# Editing an antibody against otoconin-22

A helical tyrosine, flanked by isoleucine and phenylalanine, marks the site where an antibody Fv is modelled on otoconin-22, a phospholipase A2 homolog from Xenopus laevis.

Target sequence: TPAQFDEMIKVTTIIYGLANFSDYGCHCGLNNQGMPVDDIDWCCHSQDCCYNKAEMSGCNPVTQTYRFYVEEQKKVECMKASNRCEKMICECDEKAANCFRKELEDYNIYFRNFSSLGACRGPRPFC

Starting Fv: VH: EVQLVESGGGLVQPGGSLRLSCAASGFTVSKFLIHWVRQAPGKGLEWVGLILSSFDVIIYDPKFQDRATISADNSKNTAYLQMNSLRAEDTAVYYCARVRKLSLYYWGQGTLVTVSS VL: DIQMTQSPSSLSASVGDRVTITCRASRDIESFLNWYQQKPGKAPKVLIYYADRLMEGVPSRFSGSGSGTDYTLTISSLQPEDFATYYCLQNLELPYTFGQGTKVEIK

The predicted pose of the binder on its target:
Amino acid sequence: TPAQFDEMIKVTTIIYGLANFSDYGCHCGLNNQGMPVDDIDWCCHSQDCCYNKAEMSGCNPVTQTYRFYVEEQKKVECMKASNRCEKMICECDEKAANCFRKELEDYNIYFRNFSSLGACRGPRPFC
Amino acid sequence: EVQLVESGGGLVQPGGSLRLSCAASGFTVSKFLIHWVRQAPGKGLEWVGLILSSFDVIIYDPKFQDRATISADNSKNTAYLQMNSLRAEDTAVYYCARVRKLSLYYWGQGTLVTVSS
Amino acid sequence: DIQMTQSPSSLSASVGDRVTITCRASRDIESFLNWYQQKPGKAPKVLIYYADRLMEGVPSRFSGSGSGTDYTLTISSLQPEDFATYYCLQNLELPYTFGQGTKVEIK
């Protein structure tokens, strides 16, 4: 669920309190239009693609719960899934959280609320 | 390795114009915010503006907006700062910079613009 | 615009001294504060980002602290290579704004 993903981000990020992905670039949060602005935004585009695949399989990222644990160096791992939807959604979130962990040092505050500038136009990259 | 090299500075008369270049190597200039910062002799640092050319985003400090133009030529991997209607107080070293780790981390060596009669 | 007030404007110190430089922002900048060192004829070099994060390659005698509007750079034991001018920068909002600078001179 979004709450569990938020928990994943909080335990994996190096920079606390500024890693707000609910409205960043062109693909983080509810945004899904145009080219990604940076590698963090590409993490979000990949998560959007992952969620779309899960939704086409009958899964709901908003309601699906899962469990995870944190390995050394704050790497996130999904626990053994009890069903396919749990596995798919947790893997989407795991990949995104670990992607952010790698890229967060290049977080750019200017890209917070970037879509409000109207620069996120045109088609998005294929999955 | 990431490098930025400014050029195009020199002596110019009040009211004149000058175009500064920021040649980038080690990265694709169109994919990053390129910032312009200046420093008058013996004075502090002053942010001028930025460009993210792949998104057609150009932002200026309002005090420069009427007489500065920031642009890029992606085929040359170079950003530009054009200053018009130059005044004595525009005498400064002009730097370009790129962000890393939430900071202006990569800087060029600067190019000096002197505005005098 | 967010205004940055840096103090002192200059100071004299001896090798081994503890040096403290402060910046105050005109409003909350959420720890979006960098510290830069600049030597004559050179571009600025970032020491500290996000108020208290040490940039790699910067000696551990440099540290940053603070939150909200009040931020501090500390040099715990001044070395000969530390005589320079120091600037804070807020990067929460455009236009980015720098403090006026603090020149650290040898006594």

All structures and outcomes here come from computation, not from experiment. Numbering is sequential along each chain. Binder residues carry VH or VL, and unlabelled residues belong to the target.

## 1. VH L52F

VH Leu52, in CDR-H2, rests against Phe111 and Phe114. How would you describe the predicted impact of L52F on binding?

Result: Positive, most likely, and this mutant becomes the running best. The ring keeps both neighbors and reaches Val37, probably filling the hydrophobic patch better, although VL Arg53 loses its hydrogen bond to the Ile14 backbone.

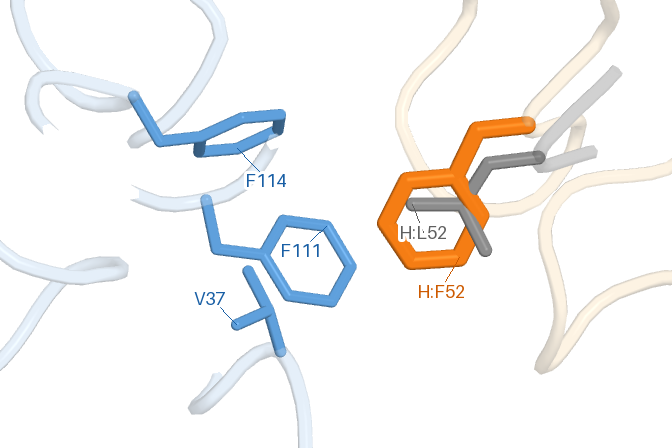
VH L52F near Val37, Phe111 and Phe114, with the old side chain gray, the new one orange and target residues blue. Each close-up shows one of several predicted models, with close polar atoms joined by dashes; only those that persist from model to model count as bonds in the text.

## 2. VH V57I and VL N91I

VH Val57 (CDR-H2) contacts Tyr110 and Phe114, while VL Asn91 (CDR-L3) grazes Ile109. Do these edits give better predicted affinity than the running best has?

Result: Yes, better predicted affinity, and both carry forward. VH Ile57 contacts only Phe114, and VL Ile91 still grazes Ile109. VH Arg100 replaces VH Lys101 in a salt bridge with Glu105, and VH Phe52 leaves Phe114. These contacts do not clearly explain the gain.

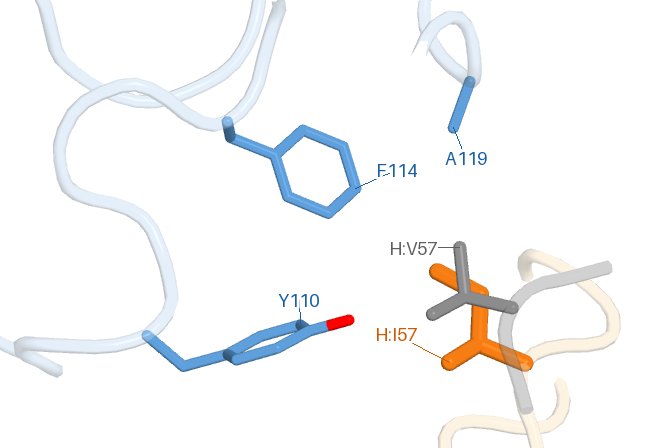
VH V57I beside Tyr110, Phe114 and Ala119.

## 3. VH F52I and F55G

In CDR-H2, VH Phe52 touches Val37 and Phe111, and VH Phe55 covers Cys26, Met35, Val37, Phe114 and Ala119. Is this mutant predicted to improve on the running best?

Result: No, a large step backward. VH Ile52 touches Tyr110 and Phe111, but VH Gly55 makes no lasting contact. Uncovering that broad nonpolar patch is a likely cost, though neither edit is tested alone.

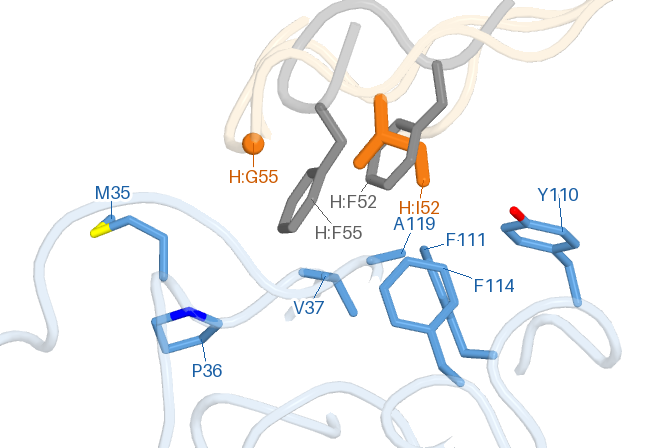
VH F52I and F55G with Met35, Val37, Tyr110, Phe111 and Phe114.

## 4. VH Y105L and VL F32Y

VH Tyr105 (CDR-H3) has no stable target contact, and VL Phe32 (CDR-L1) lies against Ile109. In which direction, if any, does predicted binding move?

Result: Upward: predicted binding improves, and both edits join the running best. VL Tyr32 adds Leu18, while VH Leu105 stays off the target. Salt bridges form from VH Arg100 to Asp106 and from VH Lys101 to Glu105. Better packing and charge pairing may both contribute, and neither edit can take sole credit.

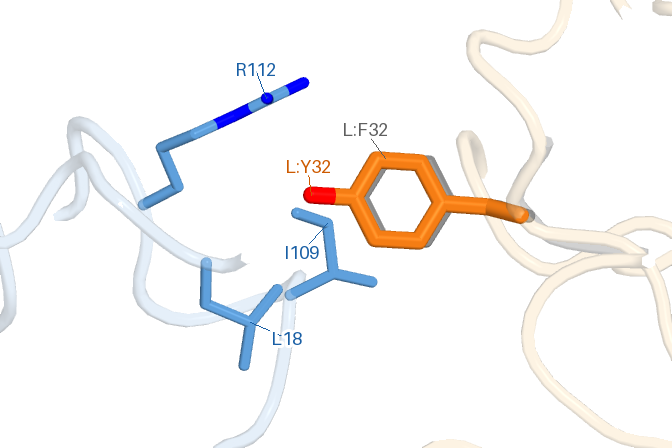
VL F32Y with Leu18, Ile109 and Arg112.

## 5. VH R100V

VH Arg100 (CDR-H3) leans on Glu105 and forms salt bridges with it and Asp106. Would R100V be expected to strengthen the binder's grip?

Result: No, it weakens the predicted grip. Valine still touches Glu105 but cannot pair with the acids, which probably explains the decline.

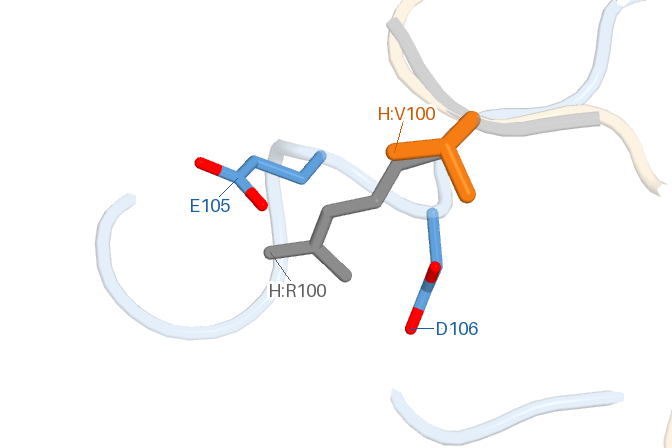
VH R100V beside Glu105 and Asp106.

## 6. VL E30K and Y49R

VL Glu30 (CDR-L1) forms a salt bridge with Arg112, and framework residue VL Tyr49 rests on Tyr16. What is the predicted impact of these edits on binding?

Result: Negative, most likely. VL Lys30 loses Arg112, whose charge it now shares. VL Arg49 pairs with Glu105, but VH Arg100 and VH Lys101 lose their bridges to it, so the new pairing seems merely to displace existing ones.

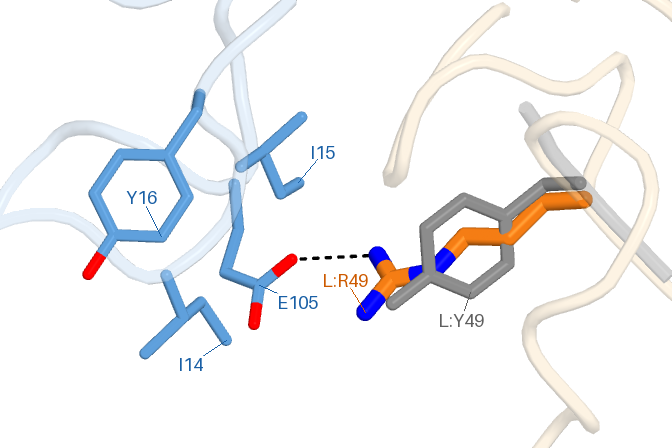
VL Y49R with Ile14, Ile15, Tyr16 and Glu105.

## 7. VH L102R and VL R53K

VH Leu102 (CDR-H3) nestles among Tyr16, Leu18 and Tyr107. VL Arg53 (CDR-L2) touches Tyr16 and hydrogen-bonds to the Ile15 backbone. Does this mutant have better computed affinity than the running best?

Result: No, far poorer computed affinity. VH Arg102 hydrogen-bonds to Tyr16 and the Leu104 backbone, VL Lys53 disengages, and the binder shifts on the target. A charge in a hydrophobic niche is a plausible cause, though the VL edit may contribute.

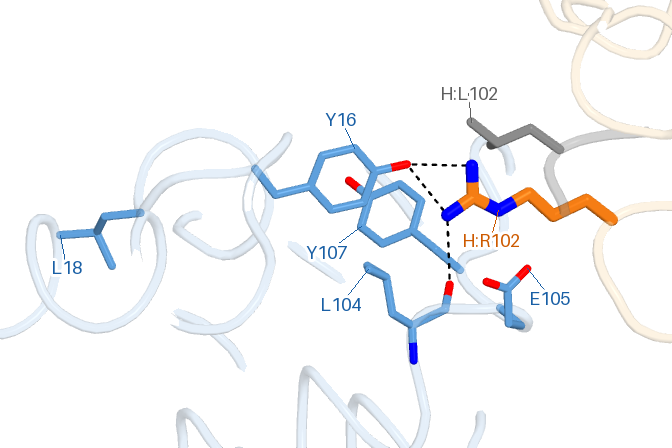
VH L102R among Tyr16, Leu18, Leu104 and Tyr107.

## 8. VH R100Y

In the running best, still mutant 4, VH Arg100 pairs with Glu105 and Asp106. Which way, if at all, does R100Y move predicted binding?

Result: Downward: predicted binding deteriorates. Tyrosine touches both acids and hydrogen-bonds to Glu105, but neutral contacts apparently cannot replace a positive charge.

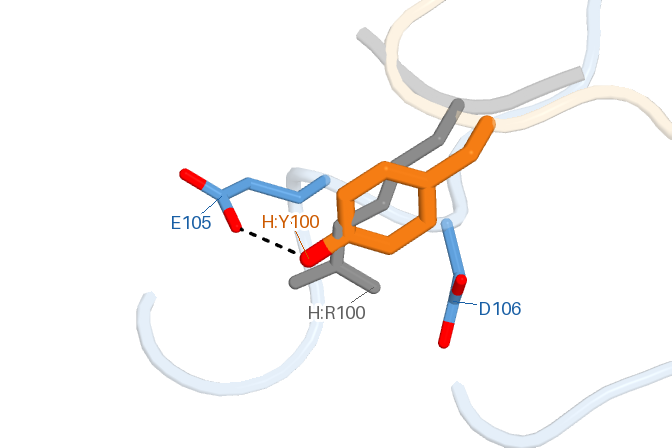
VH R100Y beside Glu105 and Asp106.

## 9. VH R100K and K101I

VH Arg100 pairs with Glu105 and Asp106, while its neighbor VH Lys101 holds Glu105 through packing, a salt bridge and a hydrogen bond between backbones. Would these edits strengthen the modelled grip?

Result: No, predicted binding stays roughly where it was, and neither is kept. The bridges to Glu105 go, but VH Lys100 pairs with Asp106, and VH Ile101 retains the packing and backbone bond. This suggests that charge matters more at VH position 100 than at 101.

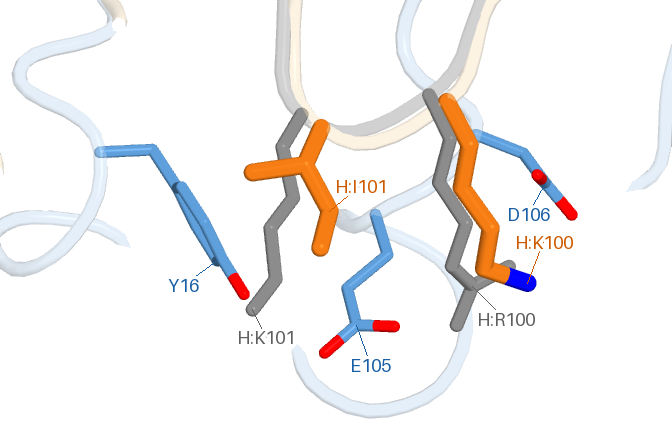
VH R100K and K101I with Tyr16, Glu105 and Asp106.

## 10. VH F55H

VH Phe55 now lies across Met35, Pro36, Val37 and Phe114. How would you describe the expected impact of F55H on binding?

Result: Negligible, most likely, so the running best stands. Histidine gives up Pro36, keeps the others and hydrogen-bonds to the Met35 backbone. A more polar ring seems to serve about equally well.

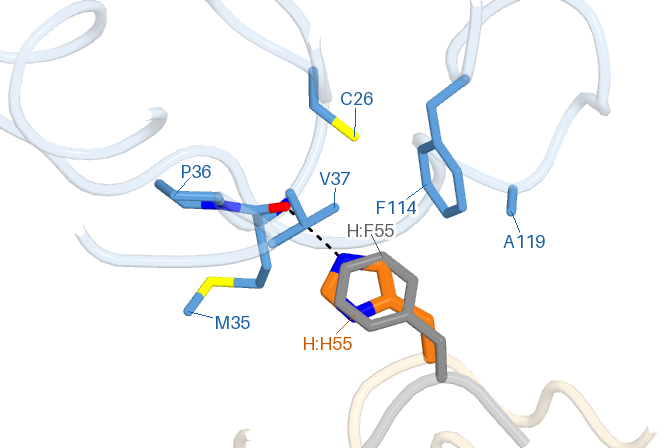
VH F55H with Met35, Pro36, Val37 and Phe114.

## 11. VL Y49E

VL Tyr49 sits against Tyr16. Does Y49E give better predicted affinity than the running best has?

Result: No, far poorer predicted affinity. The mutant cannot be placed reliably on the target, so contacts offer no explanation. Repulsion from Glu105, which arginine reaches from this position, is one possibility.

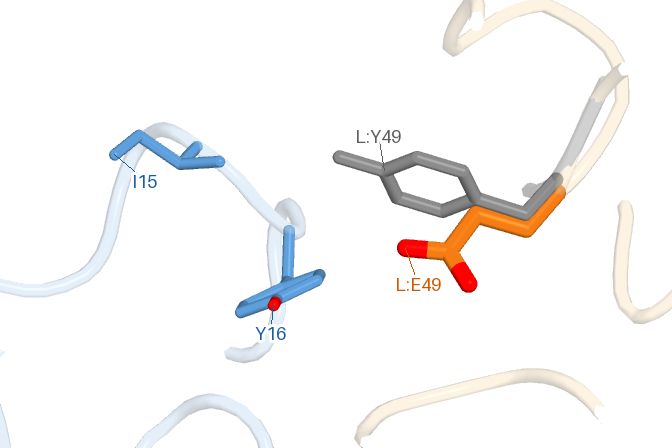
VL Y49E, laid onto the running best's pose, with Ile15 and Tyr16.

## 12. VH L102F and VL Y96K

VH Leu102 contacts Tyr16, Leu18 and Tyr107, whereas VL Tyr96 (CDR-L3) has no regular target partner. Is this mutant predicted to be an improvement?

Result: No, a step backward. VH Phe102 trades Tyr16 for Ile15, and VL Tyr49 and VL Arg53 also lose Tyr16. The ring may be too bulky here, although VL Lys96, still off the target, could act indirectly.

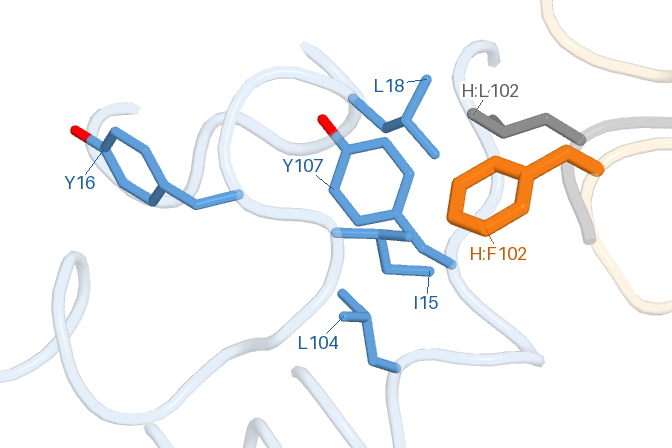
VH L102F among Ile15, Tyr16, Leu18 and Tyr107.

## 13. VH I57V and VL I91L

VH Ile57 presses on Phe114, and VL Ile91 brushes Ile109. What is the direction of any change in computed binding?

Result: Downward: computed binding deteriorates. VL Leu91 still brushes Ile109, but VH Val57 only skims Tyr110, Phe114 and Ala119, and VH Ile59 loses Tyr110. Together with mutant 2, this hints that isoleucine fits VH position 57 better, but VL position 91 changes both times.

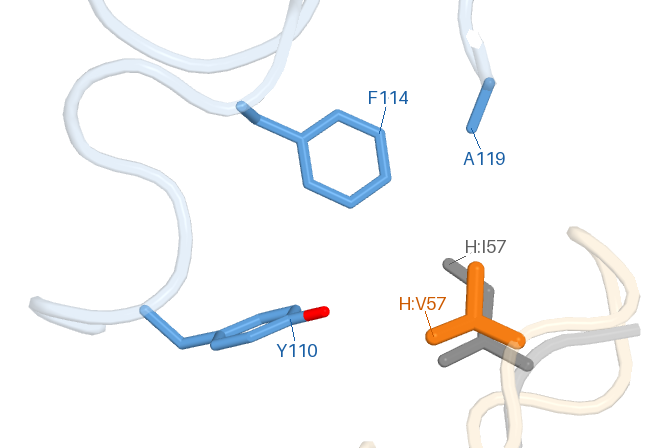
VH I57V beside Tyr110, Phe114 and Ala119.

## 14. VH L33I and R98L

VH Leu33 (CDR-H1) meets Tyr110 and Phe111, and VH Arg98 (CDR-H3) forms a salt bridge with Asp106. Would these edits tighten the predicted grip?

Result: No, they weaken the predicted grip. VH Ile33 keeps both aromatic partners, while VH Leu98 loses Asp106, making the missing salt bridge the likelier cause.

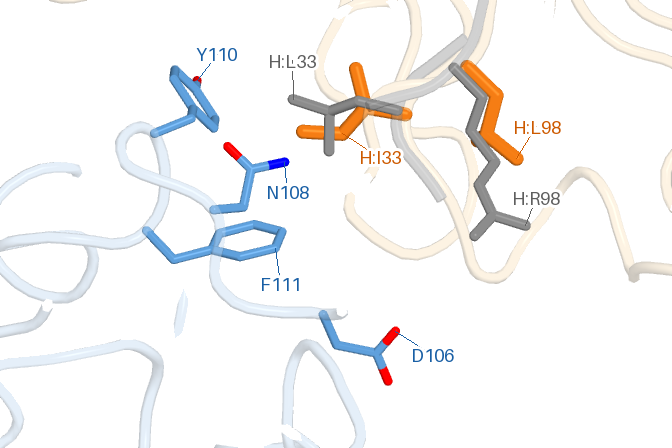
VH L33I and R98L with Asp106, Tyr110 and Phe111.

## 15. VH F55V and VL R53Y

VH Phe55 covers Met35, Pro36, Val37 and Phe114, while VL Arg53 engages Tyr16 and the Ile15 backbone. What impact on binding would you predict?

Result: Negative, most likely. VH Val55 loses that packing, making only a backbone hydrogen bond to Arg121. VL Tyr53 keeps the bond to Ile15 and leans on it instead of Tyr16. Losing the VH ring probably matters more.

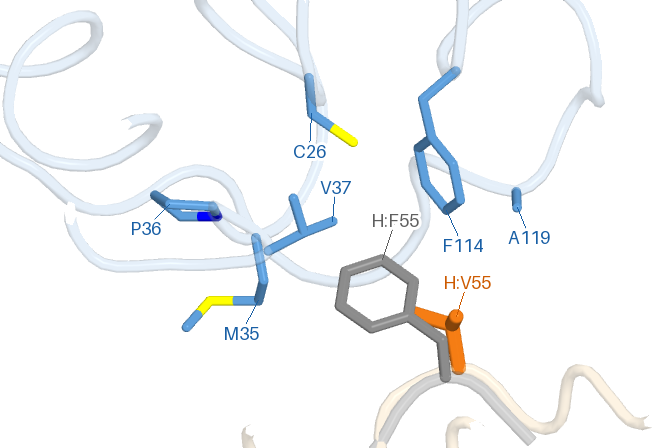
VH F55V with Met35, Pro36, Val37 and Phe114.

## 16. VH T28A and VL R53I

VH Thr28 (CDR-H1) makes no persistent contact, and VL Arg53 touches Tyr16 and hydrogen-bonds to the Ile15 backbone. Do these edits give better predicted affinity?

Result: No, about equal predicted affinity, and neither carries forward. VH Ala28 stays clear of the target and VL Ile53 only grazes Ile15, so the arginine's hydrogen bond appears dispensable.

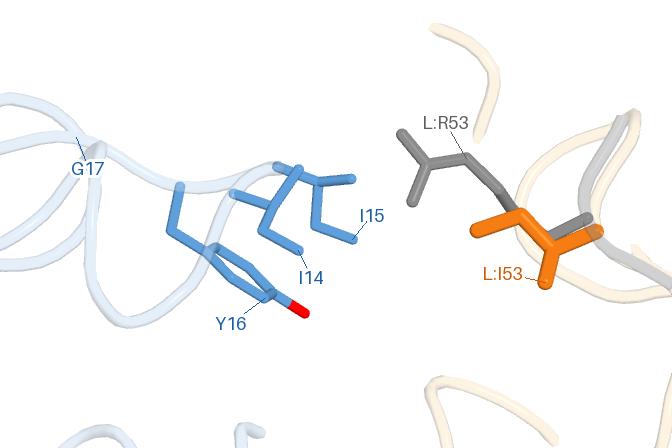
VL R53I beside Ile14, Ile15, Tyr16 and Gly17.

## 17. VL Y50I and L94V

VL Tyr50 (CDR-L2) rests on Tyr16, and VL Leu94 (CDR-L3) on Tyr110. Is this mutant predicted to improve on the running best?

Result: No, roughly equal, so it is set aside. VL Ile50 keeps Tyr16 and adds Leu18, while VL Val94 hardly reaches Tyr110. The changes may offset each other, or both positions may be tolerant.

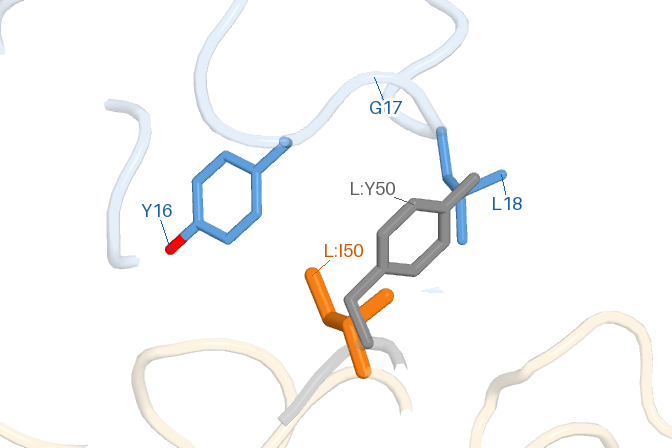
VL Y50I with Tyr16, Gly17 and Leu18.

## What this target wants

The overall best is mutant 4, carrying VH L52F, V57I and Y105L with VL F32Y and N91I. It is predicted to bind far better than the starting Fv, and its interface is modelled with confidence.

Final Fv: VH: EVQLVESGGGLVQPGGSLRLSCAASGFTVSKFLIHWVRQAPGKGLEWVGLIFSSFDIIIYDPKFQDRATISADNSKNTAYLQMNSLRAEDTAVYYCARVRKLSLLYWGQGTLVTVSS VL: DIQMTQSPSSLSASVGDRVTITCRASRDIESYLNWYQQKPGKAPKVLIYYADRLMEGVPSRFSGSGSGTDYTLTISSLQPEDFATYYCLQILELPYTFGQGTKVEIK

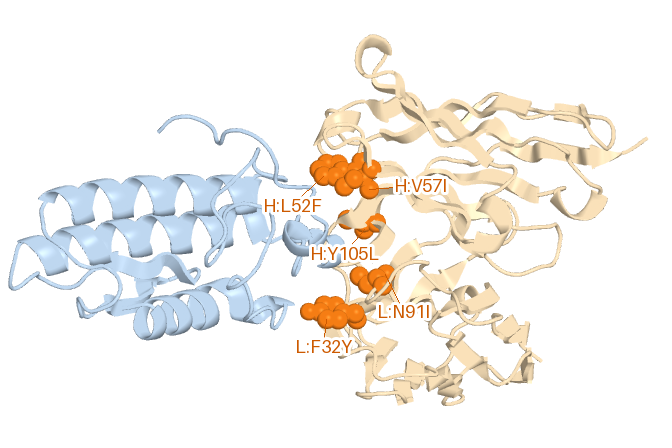
The final complex, with the target pale blue, the binder pale orange and side chains that differ from the start as orange spheres.

The predictions favor generous packing from CDR-H2: phenylalanine at VH 52 against Val37 and Phe111, a phenylalanine or histidine ring at VH 55 over Met35 and Phe114, and isoleucine at VH 57, tested alongside isoleucine at VL 91. They also favor positive charge facing Glu105 and Asp106, most clearly at VH 100 and probably at VH 98.

Leucine appears to suit VH 102, among Tyr16, Leu18 and Tyr107. Around it, the favored design keeps VL Tyr32 on Leu18 and Ile109, VL Tyr49 on Tyr16, VH Leu33 on Tyr110 and Phe111, and VL Glu30 opposite Arg112.

The predictions argue against neutral residues at VH 100 and glutamate at VL 49. Paired edits also caution, less directly, against small side chains at VH 55, charge or extra bulk at VH 102, and positive charge at VL 30 or VL 49.